# Side-chain choices in a minibinder for a TonB C-terminal domain

The target is a TonB C-terminal domain-containing protein from Spirosoma: MLYHYSRLTFSQLYNSTMTPSQSNTGAINPVFPGGALALQRFVDQTKQPVSPPASETVFVEFVVNVDGSVSDYTVLKGAGMEADLEAVRIVSIMPEWTPGTIDGEPARFKFVLPIPFKD

The starting design is a 90-residue minibinder: NNKDVENFKLLSVVQEIENGIIKLTIDMTDEDGNPIEVVMTVDKKDEKDMADLFAVINLIELFQEAKEEGDKDDLKFIIKRIQKIGKKYQ

Folding the sequences together gives this model.
């Protein structure tokens, strides 16, 4: 079921315990306001239907800056022009995140976010 | 379905840190069960390199989620993206 996969994917992006590899760098991930469930809700509520209907996931890479702003949006894997444009739009209107840190200092983090357009 | 993604595996992720140099070694298998090893070495002080490292760590999490969901096309993309980033640091 494409709907089931999409919902679980967002939840797991932010609820997974960070592996020892990231904590060993002294890194703390940036956080979307309200956490992983809020990010999932934001995408679900913001996403508009596309035409023709897409059946794939768009992967968008972006940067969370030291001030919490999001920039440098890049579609890594597309699902058609309308879906790709919609995915970029969703990322471009995100609220400010809590910035991530390395050794207690704010740093720029790259994220890859799957945005499902699957039925 | 889970049968379609059975051969995709994350075998190990090893991180070593010495003198501000981070080495990440990832062992996976592809769709056919063929081994894939990716090694990244980055300097903790290089902001661009660290951003790429965190993208790879994020992609490892996405691999596990796509495997659980049985999403073959996502798994294929994730592996290719990890390999592409890793080539910059081999």
């Amino acid at each position: 079921m494409l709907y089931h996969y999409s919902r679980l994917t967002f939840s797991q992006l932010y609820n997974s315990t960070m592996t020892p590899s990231q904590s060993n760098t002294g890194a703390i991930n940036p956080v979307f306001p309200g956490g992983a469930l809020a990010l999932q809700r934001f995408v679900d509520q913001t996403k508009q239907p596309v035409s023709p209907p897409a059946s794939e996931t768009v992967f968008v890479e972006f940067v969370v800056n030291v001030d919490g702003s999001v920039s440098d949006y890049t579609v890594l894997k597309g699902a058609g022009m309308e879906a790709d444009l919609e995915a970029v739009r969703i990322v471009s209107i995100m609220p400010e995140w809590t910035p991530g840190t390395i050794d207690g200092e704010p740093a720029r983090f790259k994220f890859v976010l799957p945005i499902p357009f699957k039925d | 379905n889970n049968k379609d993604v059975e051969n995709f595996k994350l075998l190990s992720v090893v991180q070593e840190i010495e003198n501000g140099i981070i080495k990440l070694t990832i062992d996976m298998t592809d769709e056919d069960g063929n081994p894939i090893e990716v090694v990244m070495t980055v300097d903790k002080k290089d902001e661009k390199d660290m951003a790429d490292l965190f993208a790879v760590i994020n992609l490892i999490e996405l691999f596990q989620e796509a495997k659980e969901e049985g999403d073959k096309d996502d798994l294929k993309f994730i592996i290719k993206r990890i390999q592409k980033i890793g080539k910059k640091y081999q």

The site centres on target strands carrying Phe59, Leu76 and the stretch from Phe109 to Pro114, bordered by loops bearing Thr25 and Ile102. The binder covers it mainly with two helices, helped by two strands and connecting loops.

Every structure and binding outcome here is a computational prediction, not a measurement. Each mutant is made from, and compared with, the best design so far, called the working design. All substitutions are in the binder.

## Asn58→Ile

Asn58→Ile is predicted to impair binding. In the first helix, Asn58 lies against target Phe111 and Val112 and hydrogen-bonds to the Val112 backbone. An isoleucine side chain cannot make that bond, a plausible cause, although the mutant has no reliable placement to inspect.

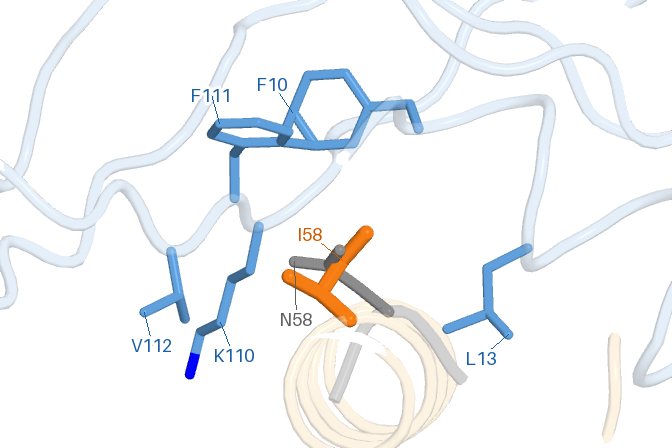
Asn58→Ile near target Phe111 and Val112, with the old side chain gray, the new one orange and target residues blue. In every panel, a dashed line is a polar contact in that particular model; some don't hold up in repeat predictions, and the text doesn't count them.

## Phe54→Gly + Leu62→Tyr

Together, Phe54→Gly + Leu62→Tyr are predicted to impair binding. Both sit in the first helix, where Phe54 contacts target Ala27, Ile102 and Phe109, and Leu62 meets target Val112 and Pro114. One substitution removes bulk and the other adds it, but the modelled complex is too uncertain to separate their effects.

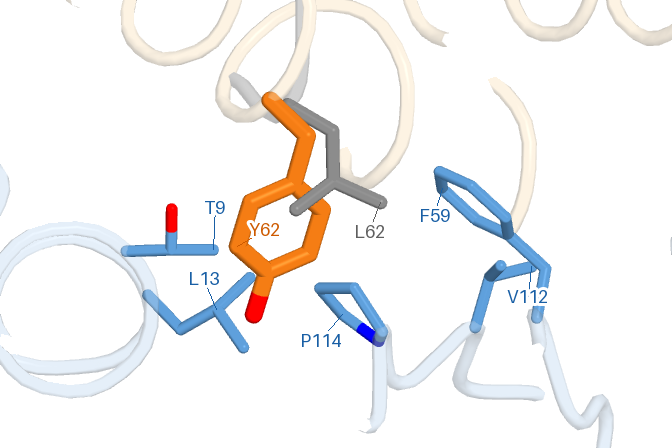
Phe54→Gly + Leu62→Tyr laid onto the earlier design's pose, showing position 62 near target Val112 and Pro114.

## Leu62→Phe + Asp73→Gln

Leu62→Phe + Asp73→Gln is predicted to impair binding severely. Asp73, in the second helix, only grazes target Lys77, while Leu62 is well engaged. A rigid ring may fit poorly against target Val112 and Pro114, but no dependable pose emerges, and either substitution could contribute.

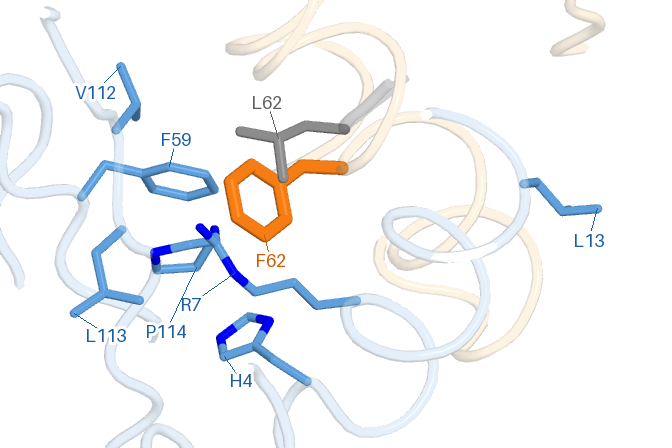
Leu62→Phe near target Val112 and Pro114.

## Leu62→Tyr

On its own, Leu62→Tyr is predicted to impair binding. Tyrosine keeps the contact with target Pro114 but loses Val112. The binder shifts, and its Lys44 loses a hydrogen bond to the target Thr25 backbone. This patch appears to suit a compact aliphatic side chain better than a ring.

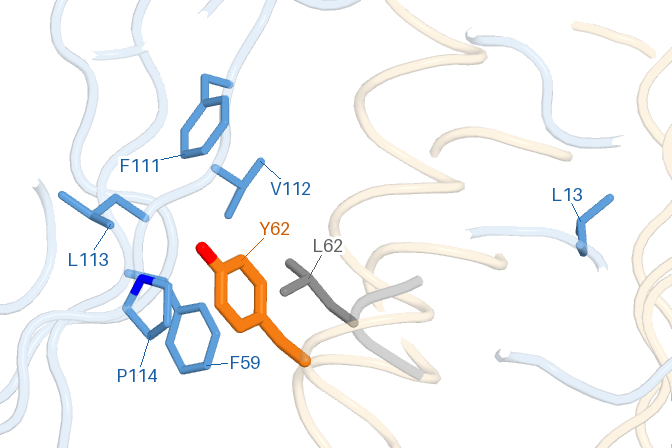
Leu62→Tyr beside target Val112 and Pro114.

## Phe77→Trp

Predicted binding is essentially unchanged by Phe77→Trp. Although the pose moves, both rings rest on target Phe59, Leu76 and Lys77. This second-helix position seems to have room for a larger aromatic group without profiting from it, and the working design keeps phenylalanine.

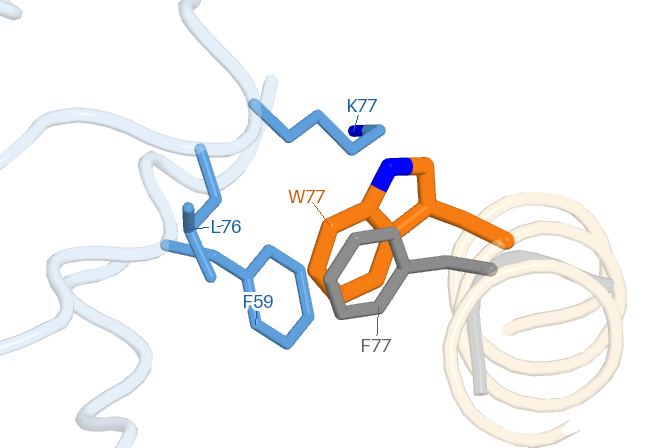
Phe77→Trp with target Phe59, Leu76 and Lys77.

## Phe54→Gln + Ile78→Trp

The pair Phe54→Gln + Ile78→Trp is predicted to impair binding greatly. Glutamine puts a polar amide where a ring met nonpolar target residues, and tryptophan adds bulk where Ile78, in the second helix, touches target Phe59. Either could be costly, and the model cannot place this mutant with confidence.

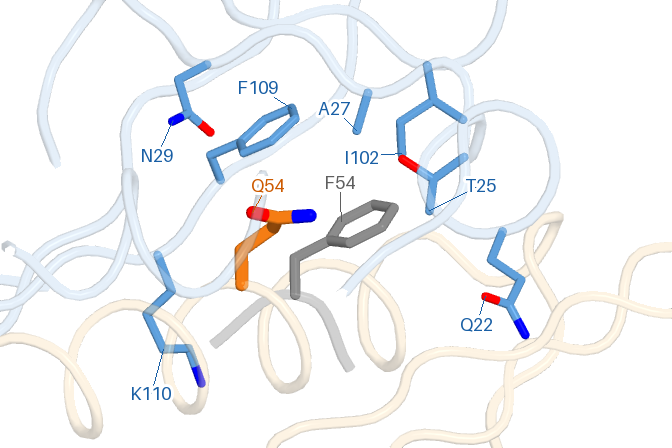
Phe54→Gln near target Ala27, Ile102 and Phe109.

## Ile57→Leu + Phe77→Tyr

Ile57→Leu + Phe77→Tyr is predicted to impair binding. Ile57, in the first helix, contacts target Met18 and Gln22. Leucine changes its branching, while tyrosine adds a hydroxyl to the ring over target Phe59 and Leu76. With no trustworthy pose, the contacts do not explain why these conservative changes hurt.

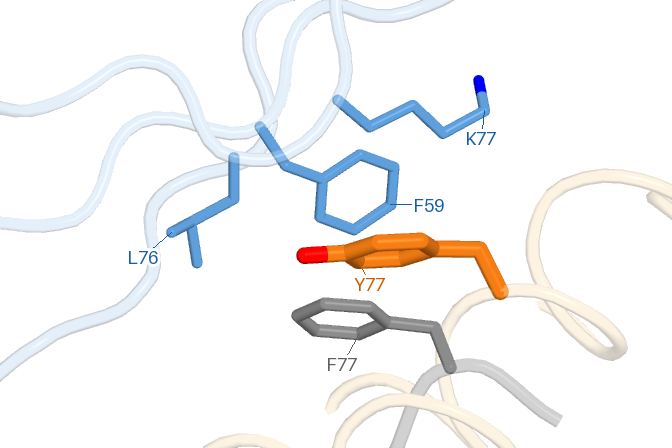
Phe77→Tyr near target Phe59, Leu76 and Lys77.

## Ile57→Glu + Arg81→Glu

Ile57→Glu + Arg81→Glu leaves predicted binding about where it was and is not kept. Glu57 makes no lasting target contact. In the second helix, position 81 still touches target Leu76 but trades a salt bridge to target Glu61 for a like-charge pairing. As the binder moves, its Asp74 loses a salt bridge to target Lys118, and its own Glu61 reaches target Phe10. These bridges may contribute little, as is common for exposed ion pairs.

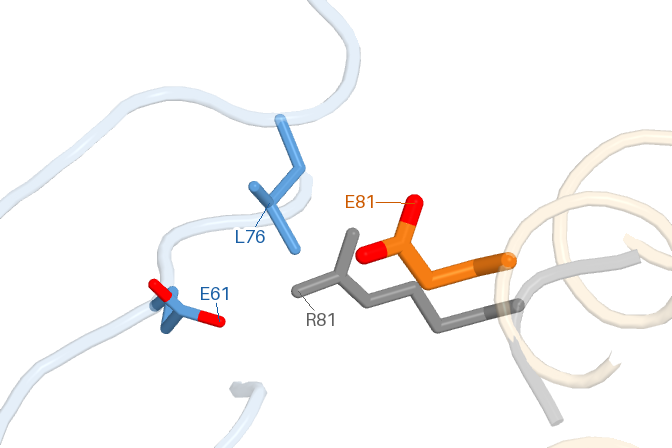
Arg81→Glu beside target Glu61 and Leu76.

## Phe54→Lys

Phe54→Lys is predicted to impair binding. Lysine retains target Phe109 but gives up Ala27 and Ile102, and the shifted pose lacks the bridge from binder Asp74 to target Lys118. A long, charged side chain is probably ill suited to these nonpolar surroundings.

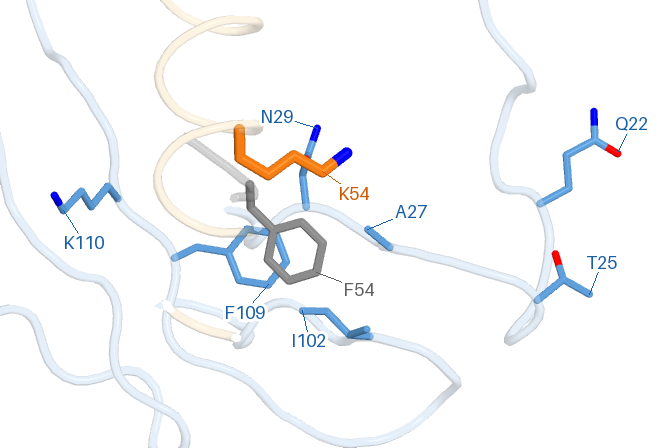
Phe54→Lys near target Ala27, Ile102 and Phe109.

## Glu69→Asn

With Glu69→Asn, predicted binding hardly changes. Glu69, late in the first helix, touches target Tyr5 and hydrogen-bonds to it through its own backbone. Asparagine holds no steady contact in the shifted pose, so this edge of the interface looks dispensable. The starting sequence remains the working design.

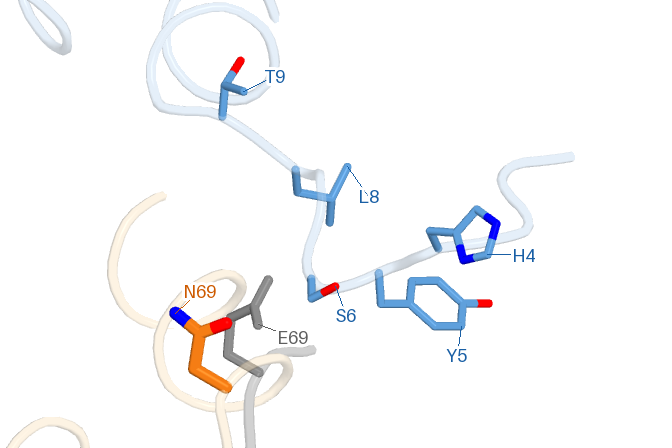
Glu69→Asn near target Tyr5 and Ser6.

## Ala51→Met + Leu53→Tyr

Ala51→Met + Leu53→Tyr is predicted to improve binding greatly and becomes the working design. In the first helix, Ala51 reaches only target Lys110, whereas methionine also reaches Val63 and Arg108. Tyr53 settles against target Thr25, which leucine merely brushes, and the pose adjusts.

Flexible methionine can cover both valine and the hydrocarbon stems of charged residues, while tyrosine offers the loop a broad face. Better filling probably explains the gain, but the credit belongs to the pair.

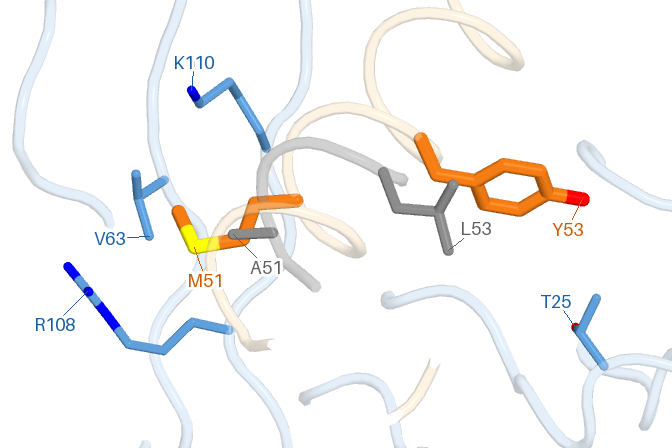
Ala51→Met + Leu53→Tyr with target Thr25, Val63, Arg108 and Lys110.

## Asn58→Ile with Met51 and Tyr53 present

Here Asn58→Ile is predicted to impair binding sharply. Isoleucine still touches target Phe111 and Val112, but the hydrogen bond to the Val112 backbone is gone, and binder Leu59 slips off Val112. Both results for this substitution suggest that the target backbone needs a polar partner, which nonpolar packing does not replace.

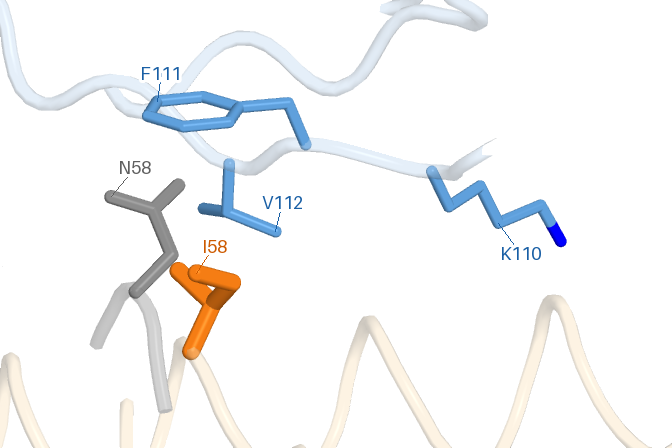
Asn58→Ile against target Lys110, Phe111 and Val112.

## Val13→Met + Ile17→Thr

Val13→Met + Ile17→Thr has no appreciable effect on predicted binding and is not retained. Both lie in the first strand. In a shifted pose, Met13 reaches target Thr19, where valine has no steady partner, while the smaller binder Thr17 loses target Thr25 and only skims Asn24. The changes may cancel, or both may matter little.

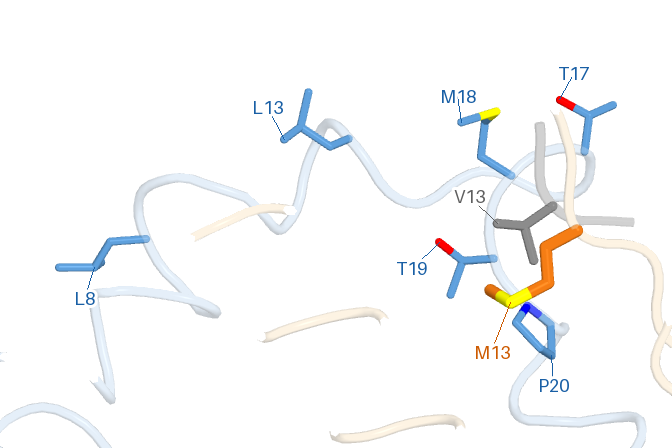
Val13→Met near target Met18, Thr19 and Pro20.

## Glu47→Met

Glu47→Met is predicted to impair binding. Glu47, early in the first helix, forms a salt bridge with target Arg108. Uncharged methionine makes only glancing contact with target Ala107 and Arg108, and the binder moves. It appears to surrender a useful charge pair without supplying packing in return.

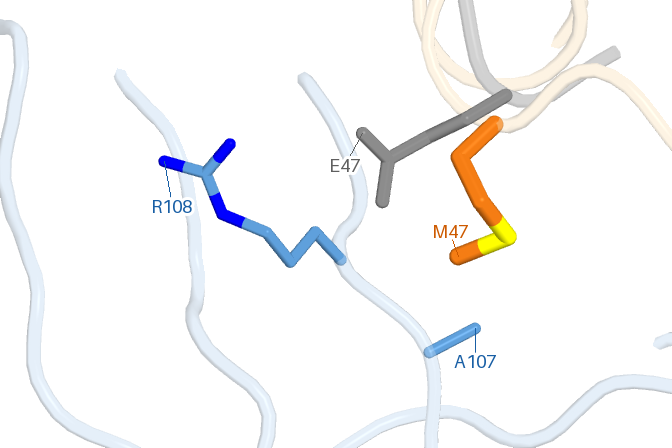
Glu47→Met beside target Ala107 and Arg108.

## Phe77→Met

Phe77→Met is predicted to impair binding substantially. Methionine touches the same target residues, Phe59, Leu76 and Lys77, but the pose changes: binder Asp74 loses its hydrogen bond to target Thr57, and binder Ile78 leaves target Phe59. Since tryptophan is tolerated, a broad nonpolar ring may be what seats the second helix.

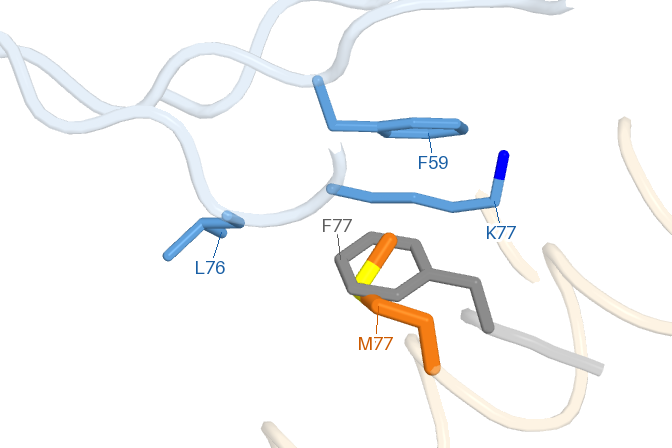
Phe77→Met with target Phe59, Leu76 and Lys77.

## Met51→Ala + Glu61→Phe

Met51→Ala + Glu61→Phe is predicted to impair binding heavily. Position 51 loses target Val63 and Arg108, keeping only Lys110. Farther along the first helix, Phe61 packs against target Tyr14, which glutamate scarcely reaches, and binder Glu47 gains packing on target Arg108. The result fits a useful role for Met51, though the accompanying phenylalanine prevents a firm assignment.

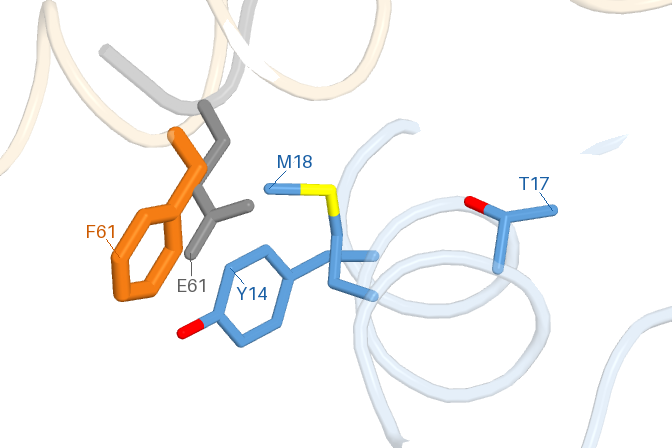
Glu61→Phe near target Tyr14, Thr17 and Met18.

## Phe54→Gly

Phe54→Gly is predicted to improve binding, and the working design adopts it. The ring's contacts with target Ala27, Ile102 and Phe109 vanish, but the Gly54 backbone hydrogen-bonds to target Asn29. In the new pose, binder Met51 reaches target Phe109 and forms a backbone-to-backbone hydrogen bond with Lys110. Binder Gln15 gains target Thr25, while binder Ile17 and Tyr53 lose target Asn24 and Thr25, respectively.

Removing the side chain probably lets the helix approach more closely, which lysine or glutamine would not allow. The earlier Gly54 mutant carried Tyr62, unfavorable by itself, and lacked Met51 and Tyr53, so the benefit may depend on context.

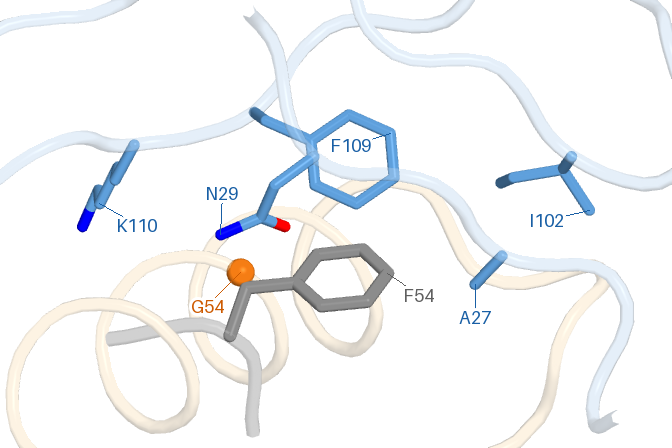
Phe54→Gly near target Ala27, Asn29, Ile102, Phe109 and Lys110.

## Leu59→Phe

Leu59→Phe is predicted to impair binding. Either side chain at this first-helix position touches target Val112. With the ring, however, the binder shifts and loses backbone hydrogen bonds from Met51 and Ala55 to target Lys110, and from Gly54 to target Asn29. The added bulk seems to prop the helix away.

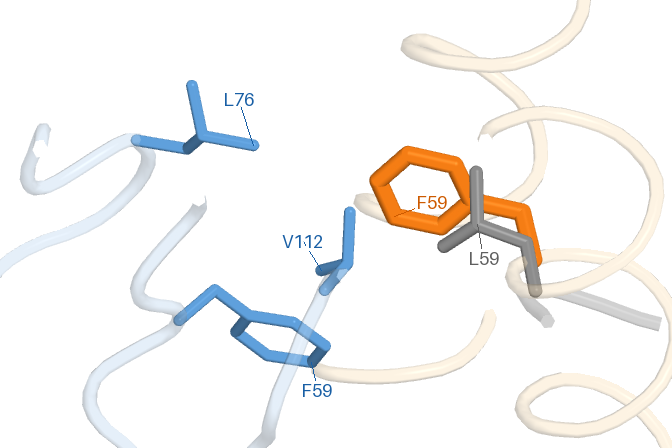
Leu59→Phe with target Phe59, Leu76 and Val112.

## Ile22→Glu + Asp74→Gln

Ile22→Glu + Asp74→Gln is predicted to impair binding markedly. Position 22, in the second strand, loses its hold on target Thr25, as do binder Gln15 and Ile17. In the second helix, neutral Gln74 keeps the hydrogen bond to target Thr57 and contact with Phe59, but loses packing on Thr57 and the Lys118 salt bridge. The backbone bond from binder Ala55 to target Lys110 also breaks.

That salt bridge was lost earlier without a net penalty, so disruption around target Thr25 may matter more, but neither substitution is tested alone.

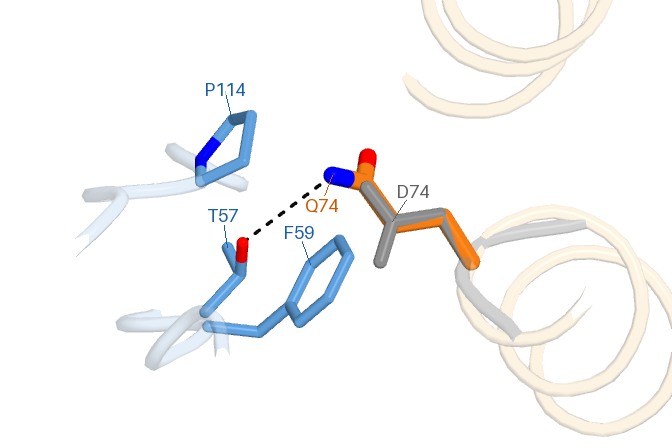
Asp74→Gln near target Thr57, Phe59 and Pro114, with the old binder laid onto the new pose.

## The resulting design

The best design carries Ala51→Met + Leu53→Tyr + Phe54→Gly. It has a confidently modelled interface and is predicted to bind far better than the starting design.

Its sequence is: NNKDVENFKLLSVVQEIENGIIKLTIDMTDEDGNPIEVVMTVDKKDEKDMMDYGAVINLIELFQEAKEEGDKDDLKFIIKRIQKIGKKYQ

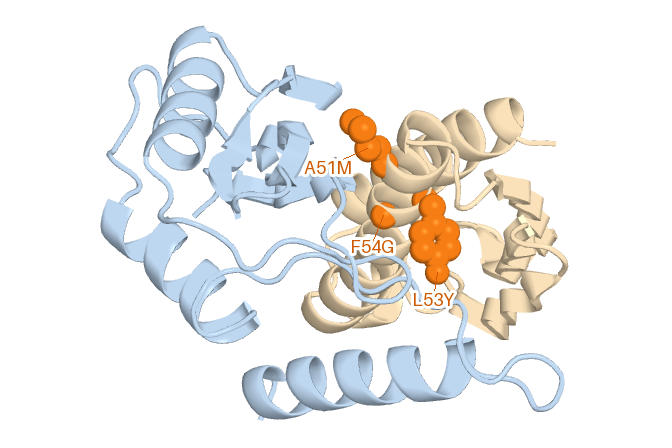
The final complex, with the target pale blue, the binder pale orange and side chains that differ from the start as orange spheres.

## What this target wants from a binder

The predictions favor a first helix lying close along target residues 108 to 114. Binder Glu47 supplies an acid for target Arg108, and Asn58 a hydrogen bond to the target Val112 backbone. Met51 provides long, flexible packing and is favored together with Tyr53, which ends up against target Ala27. With that pair present, glycine is preferred at 54. Leucines at 59 and 62 cover target Val112.

On the second helix, the predictions favor phenylalanine or tryptophan at 77, over target Phe59 and Leu76. Evidence for keeping Ile22, Asp74 and Ile78 comes only from paired substitutions, while positions 13, 17, 69 and 81 look more forgiving.

They disfavor aromatic bulk at 59 or 62, lysine at 54, methionine at 47 or 77, and isoleucine at 58. Touching the same target residues is not enough: a side chain should also let its neighbours keep their packing and hydrogen bonds.